Effects of single mutations in a nanobody against a DUF4177 domain-containing protein

A helix-borne tryptophan, accompanied by several arginines and a strand available for backbone pairing, marks the site considered here. The target is a bacterial DUF4177 domain-containing protein, or possibly one domain of it, and the binder is a 120-residue nanobody. None of these binders has been made or assayed, and all structures and binding effects are computed.

Target sequence: MRYKVVELSIVTDDNIEEVLNTWTPRGWTFESLHFAMGTGSKRPSMAFLFFVRSRDDTSEAGELLGEEGEL

Starting binder: QVQLQESGGGSVQAGGSLRLSCVASGSSISIYDVDWYRQAPGKQRELVAGISTGGKTDYGDFVKGRFTISRDNAKNTVYLQMDSLKPEDTAVYYCAADLPISRYDEPGYWGHGTQVTVSS

Folding the sequences together gives this model.
Amino acid sequence: MRYKVVELSIVTDDNIEEVLNTWTPRGWTFESLHFAMGTGSKRPSMAFLFFVRSRDDTSEAGELLGEEGEL
Amino acid sequence: QVQLQESGGGSVQAGGSLRLSCVASGSSISIYDVDWYRQAPGKQRELVAGISTGGKTDYGDFVKGRFTISRDNAKNTVYLQMDSLKPEDTAVYYCAADLPISRYDEPGYWGHGTQVTVSS
Repeated sequence: MRYKVVELSIVTDDNIEEVLNTWTPRGWTFESLHFAMGTGSKRPSMAFLFFVRSRDDTSEAGELLGEEGEL
Repeated sequence: QVQLQESGGGSVQAGGSLRLSCVASGSSISIYDVDWYRQAPGKQRELVAGISTGGKTDYGDFVKGRFTISRDNAKNTVYLQMDSLKPEDTAVYYCAADLPISRYDEPGYWGHGTQVTVSS
């Protein structure tokens, strides 16, 4: 499994949408969005979009998906 | 900034092999994640393979173990070894470099592409 992080310094719905539409056609799957708030602000000062991309696929029985250690 | 140049494309019969090279200049390739994409006429660009700064690899589902990506930071080069080629692999192949953590307004870096043609 591989991760990519995209840093957003101007946090708007249009910019979030643009990042999602830029990276998903490149094989990245959106995982999560995290906001950072500035002091005293009701609006986020930054956002971070986390993407994952297909692993080297060691199999569904493989270790990397957090199996209970029976693998 | 980094400039990328692909080479190693050409014509080959089905079942044959090619090795593509993506040579970087202007900066060290070692700080970039590097991907190979391909685009056939009238089709969407699709991921072929990627390699991280740490050497972790991933592949598009259609690769099925036929291609291998590797990096040689001393030569500032990323390779795509393509074996068991099929006519469906005919496309222009591009390499692209991006920082592992990138800014939304920072463009990635792309090569100009190299043509791969696989005849039956």

Numbering is sequential along each chain and follows no antibody scheme. In the starting model, binder D33 (CDR1) forms a salt bridge with target R2, while binder D35 (CDR1) and D58 (CDR2) each pair with target R2 and R53. CDR3 hydrogen-bonds to the target strand at K4, V5 and E7, and binder D98 rests on the tryptophan, W23. From the framework, Y37 and W110 meet target R26, and L47 meets target R53. Each step makes one mutation in the parent, meaning the best design so far, and is compared with it.

Step 1. Bearing the D35S mutation, the binder is predicted to bind the target far less strongly. In the parent, this CDR1 aspartate forms salt bridges with target R2 and R53, whereas the serine variant cannot be placed reliably on the target. A short, neutral side chain probably leaves these arginines without enough compensating charge. The parent is kept.

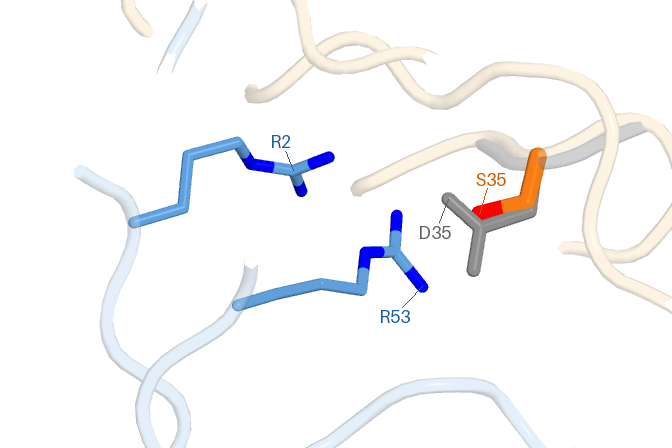
Binder mutation D35S superposed on the parent's pose, with the old side chain in gray, the new one in orange and target R2 and R53 in blue. Each close-up shows one of several predicted models, with close polar atoms joined by dashes; the discussion ignores those that don't recur across predictions.

Step 2. In essence, D35R pushes predicted binding sharply downward. The aspartate's salt bridges give way to a long, positive side chain, and no dependable complex emerges. Repulsion from target R2 and R53 is likely, although the serine result suggests that losing the acid is damaging enough. D35 stays.

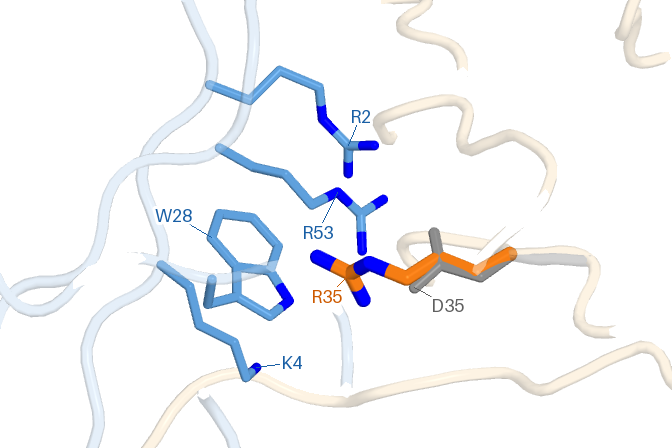
D35R superposed on the parent's pose, with target R2, K4, W28 and R53.

Step 3. Consider S102I. It leaves modelled binding about the same. This CDR3 residue keeps its backbone hydrogen bonds with target V5 and E7, but trades a hydrogen bond to target K4 for packing against V6 and W23. Binder D33 also gains a salt bridge with target K4. The gains and the loss may roughly cancel, and the mutation is not carried forward.

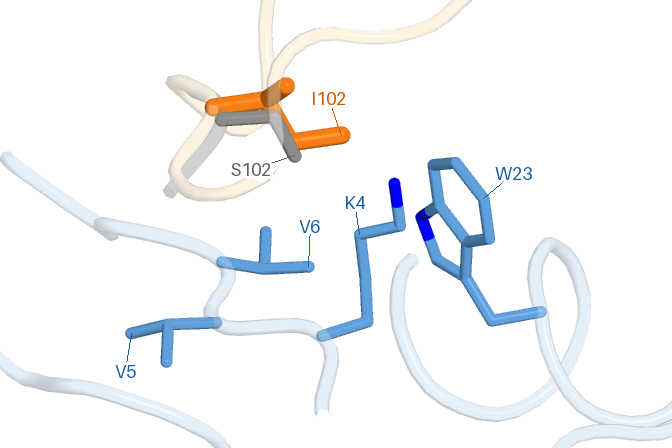
S102I with target K4, V5, V6 and W23.

Step 4. With P107Y in place, the binder is expected to bind more strongly. The CDR3 proline has no persistent contact with the target. Tyrosine hydrogen-bonds to target E18, lies against T22 and makes a backbone hydrogen bond to R26, while binder K56 gains a salt bridge with target E60. A large ring with a polar tip appears well suited to reaching the target helix. This variant becomes the parent.

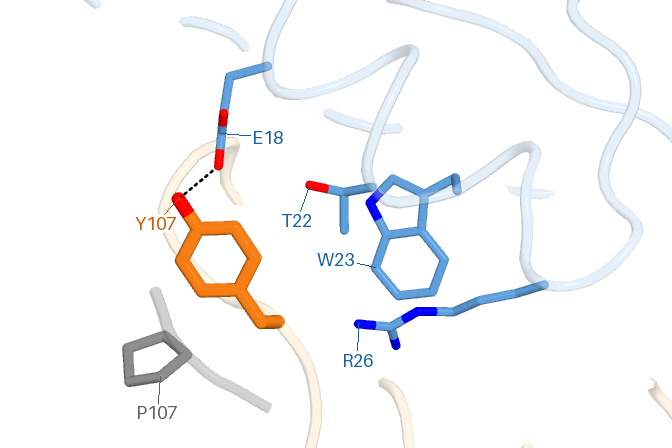
P107Y with target E18, T22, W23 and R26.

Step 5. Overall, S52R drives computed binding steeply downward. The CDR2 serine only grazes target R2, and the arginine variant has no well-defined placement. Added bulk and positive charge next to a target arginine are plausible causes, which this step cannot separate. The parent is unchanged.

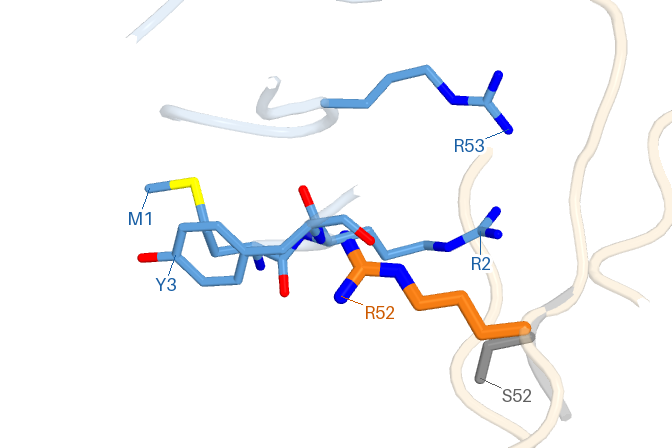
S52R superposed on the parent's pose, with target M1, R2, Y3 and R53.

Step 6. Take P100S. It hurts predicted binding. Proline and serine at this CDR3 position make the same backbone hydrogen bond with target V5, but the salt bridge between binder K56 and target E60 disappears. The local contact does not explain the decline; one possibility is that proline helps hold the loop in shape. P100 is retained.

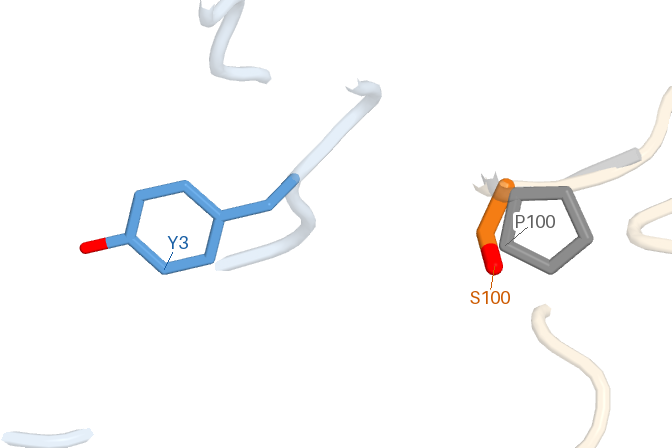
P100S with target Y3.

Step 7. Carrying S102P, the binder is predicted to bind more strongly. Proline gives up the serine's hydrogen bonds with target K4 and V5, keeps the backbone bond with E7, and packs against K4 and W23. Elsewhere, binder D33 gains a salt bridge with target K4, binder K56 leaves target E60 and rests on R2, and binder P100 loses its backbone bond with target V5. Isoleucine also reaches the tryptophan and gains the D33 bridge, without clear benefit, so proline's advantage may lie in its compact ring and restrained backbone. S102P joins P107Y in the parent.

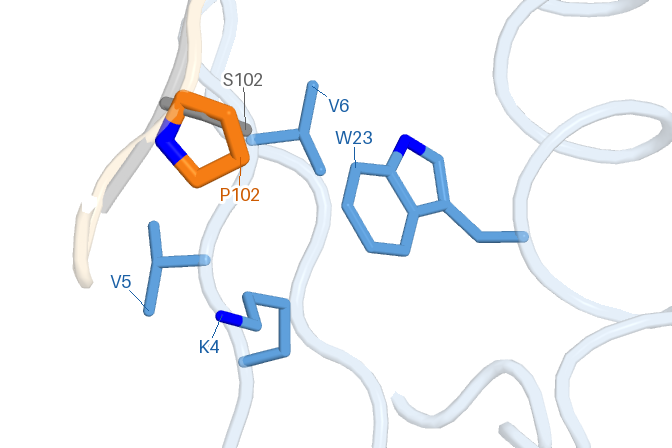
S102P with target K4, V5, V6 and W23.

Step 8. In short, Y104T sends modelled binding far downward. The CDR3 tyrosine pairs its backbone with target E7 and packs against L8, I10 and N15. With threonine, the arrangement of the complex is uncertain. The short, branched side chain probably cannot cover this largely nonpolar patch, and the parent stands.

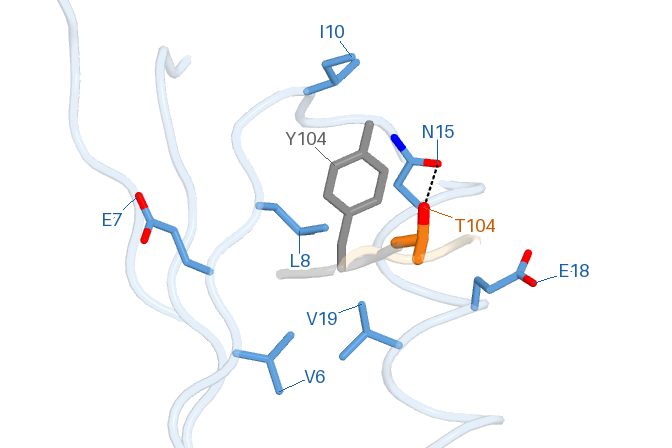
Y104T with target V6, E7, L8, I10, N15, E18 and V19.

Step 9. Next comes L99K. It helps predicted binding. Both residues make the same backbone hydrogen bond from CDR3 to target K4, so the contacts do not account for the gain. Lysine may simply suit a side-chain position that faces solvent. The parent now carries L99K+S102P+P107Y.

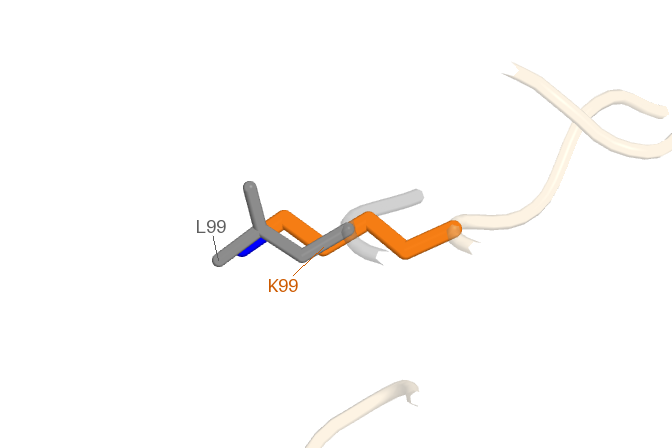
L99K, with no target residue near enough to be drawn.

Step 10. Bearing G50N, the binder is expected to bind much less strongly. This CDR2 glycine lies at the very edge of contact with target R2 and R53, and the asparagine variant yields no trustworthy binding geometry. The absence of a side chain may leave room for the arginines to reach their acidic partners. G50 is kept.

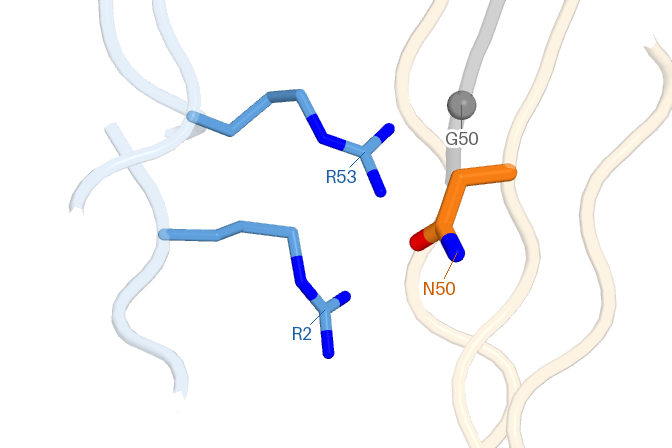
G50N with target R2 and R53.

Step 11. In effect, D98Y pushes computed binding sharply downward. In the current parent, this CDR3 aspartate both rests on target W23 and forms a salt bridge with R26. Tyrosine preserves the tryptophan contact but loses the bridge, which suggests that charge pairing matters more here than extra aromatic surface. D98 stays.

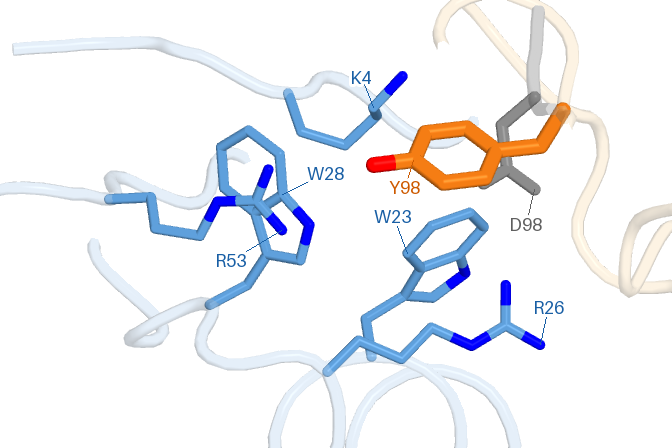
D98Y with target K4, W23, R26, W28 and R53.

Step 12. Consider I51E. It makes little difference to predicted binding. Either residue at this CDR2 position only brushes target R2. Binder D35 regains a salt bridge with target R2 that the parent by now lacks, while binder D58 loses its packing on target R53. An added acid seems to offer little when it makes no direct pairing, and the mutation is not adopted.

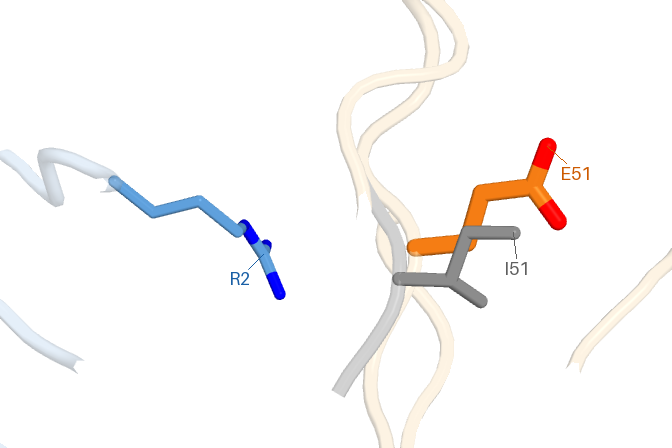
I51E with target R2.

Step 13. With Y104V in place, the binder is modelled to bind far less strongly. The parent's tyrosine covers target L8, I10 and N15, whereas the valine variant cannot be positioned with confidence. Valine resembles threonine in shape but has no hydroxyl, so nonpolar character apparently does not make up for short reach. The parent is retained.

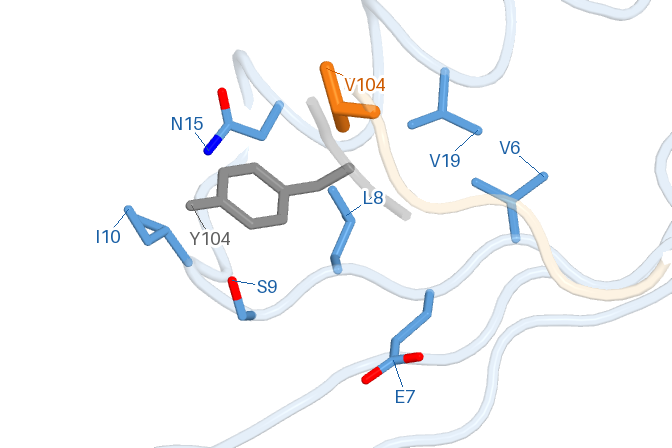
Y104V with target V6, E7, L8, S9, I10, N15 and V19.

Step 14. Overall, E106R moves predicted binding steeply downward. The CDR3 glutamate has only marginal contact with target W23, and no reliable complex is obtained with arginine. So slight a contact does not explain the loss. Charge reversal may be unfavorable near an arginine-rich site, or it may disturb the loop itself. E106 is kept.

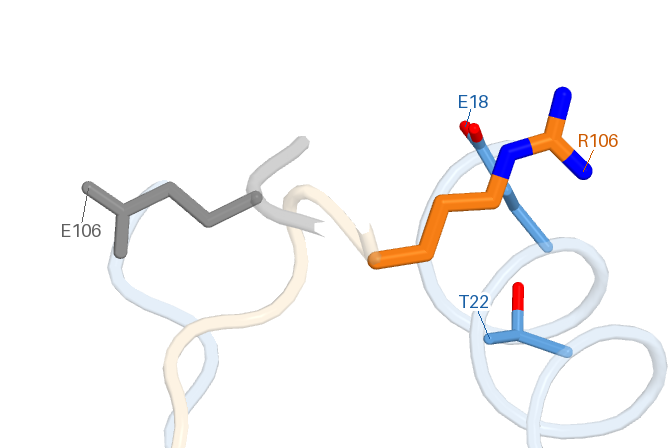
E106R with target E18 and T22.

Step 15. Take D58R. It severely hurts computed binding. This CDR2 aspartate forms salt bridges with target R2 and R53 and packs against both, as well as R55. The variant has no convincing placement, as might be expected when a positive charge replaces an acid among arginines. The parent is unchanged.

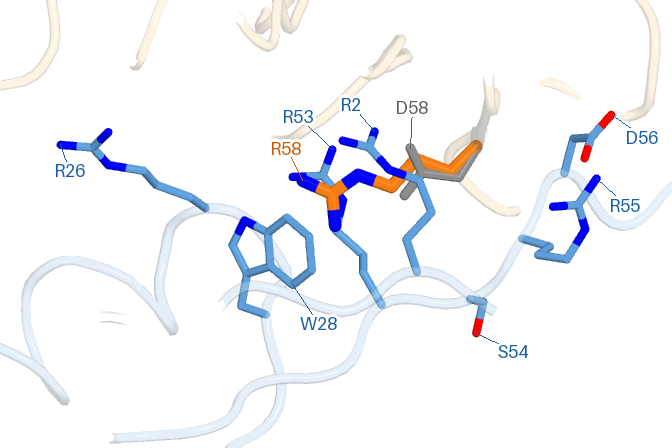
D58R superposed on the parent's pose, with target residues including R2, R53 and R55.

Step 16. Carrying D58G, the binder is predicted to bind far less strongly. Glycine removes the side chain that pairs with target R2 and R53, and the complex is again poorly defined. Since glycine adds neither bulk nor positive charge, the aspartate's own interactions appear to be needed. D58 stays.

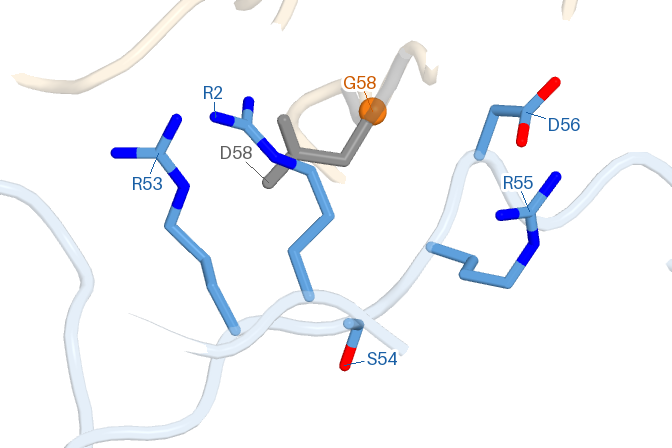
D58G superposed on the parent's pose, with target R2, R53, S54, R55 and D56.

Step 17. In essence, S52L pushes modelled binding far downward. Leucine packs against target R2, which serine scarcely reaches, and binder D35 gains a salt bridge with the same arginine. These added contacts do not explain the result. Taken with S52R, it suggests that this position tolerates bulk poorly even without a charge. S52 is retained.

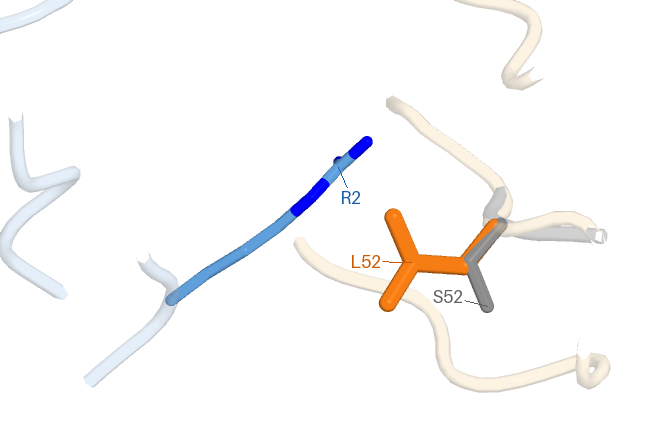
S52L with target R2, the parent being superposed on the variant's pose.

Step 18. Next comes Y104M. It hurts predicted binding. Methionine keeps the backbone bond with target E7 and the packing on L8 and N15, loses I10, and reaches E18 and V19. Binder D35 gains a salt bridge with target R2, and binder D58 gains contact with target S54. The penalty is milder than for threonine or valine, so a long side chain may partly stand in for the flat ring. The parent keeps Y104.

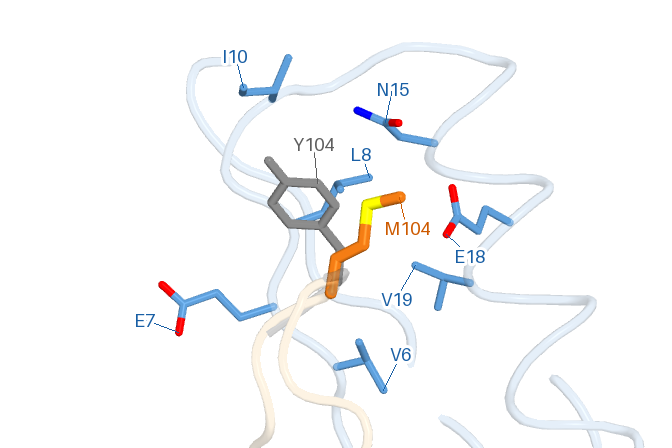
Y104M with target V6, E7, L8, I10, N15, E18 and V19.

Step 19. Bearing R103S, the binder is expected to bind with about the same strength. Both residues at this CDR3 position merely skim target V6 and E7, consistent with a side chain that contributes little to the interface. The mutation is not carried forward.

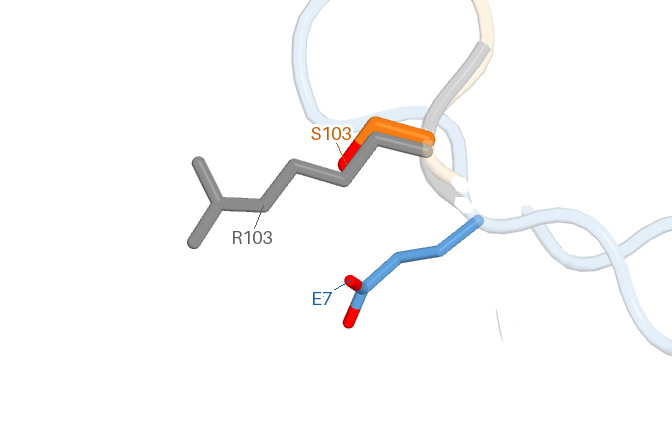
R103S with target E7.

The best design overall is L99K+S102P+P107Y. It is predicted to bind far more strongly than the starting binder, although its interface is modelled with only moderate confidence.

Final binder: QVQLQESGGGSVQAGGSLRLSCVASGSSISIYDVDWYRQAPGKQRELVAGISTGGKTDYGDFVKGRFTISRDNAKNTVYLQMDSLKPEDTAVYYCAADKPIPRYDEYGYWGHGTQVTVSS

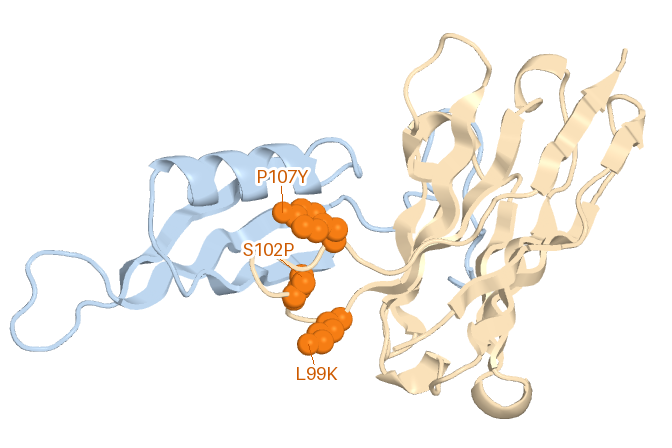
The whole final complex, with the target in pale blue, the binder in pale orange and the side chains that differ from the start as orange spheres.

The predictions favor a binder that meets this target's basic residues with well-placed acids. In the final model, binder D33 pairs with target R2 and K4, binder D35 with target R53, binder D58 with target R2 and R53, and binder D98 with target R26. Every replacement tried at binder positions 35, 58 and 98 carries a large predicted cost. Beside these pairs, the small binder residues G50 and S52 are preferred, probably because they leave space for the target arginines.

Along the target's strand and helix, the predictions favor a CDR3 that combines backbone hydrogen bonding with prolines at 100 and 102, the latter against target K4 and W23. They also favor tyrosine at binder position 104, covering target L8, I10 and N15, and at 107, engaging target E18, T22 and R26. Lysine is preferred to leucine at binder position 99 for reasons the contacts leave open, while positions 51 and 103 tolerate the changes tried. The changes to avoid in the binder are removing a paired acid, reversing the charge at 35, 58 or 106, adding bulk at 50 or 52, and placing a short, branched side chain at 104.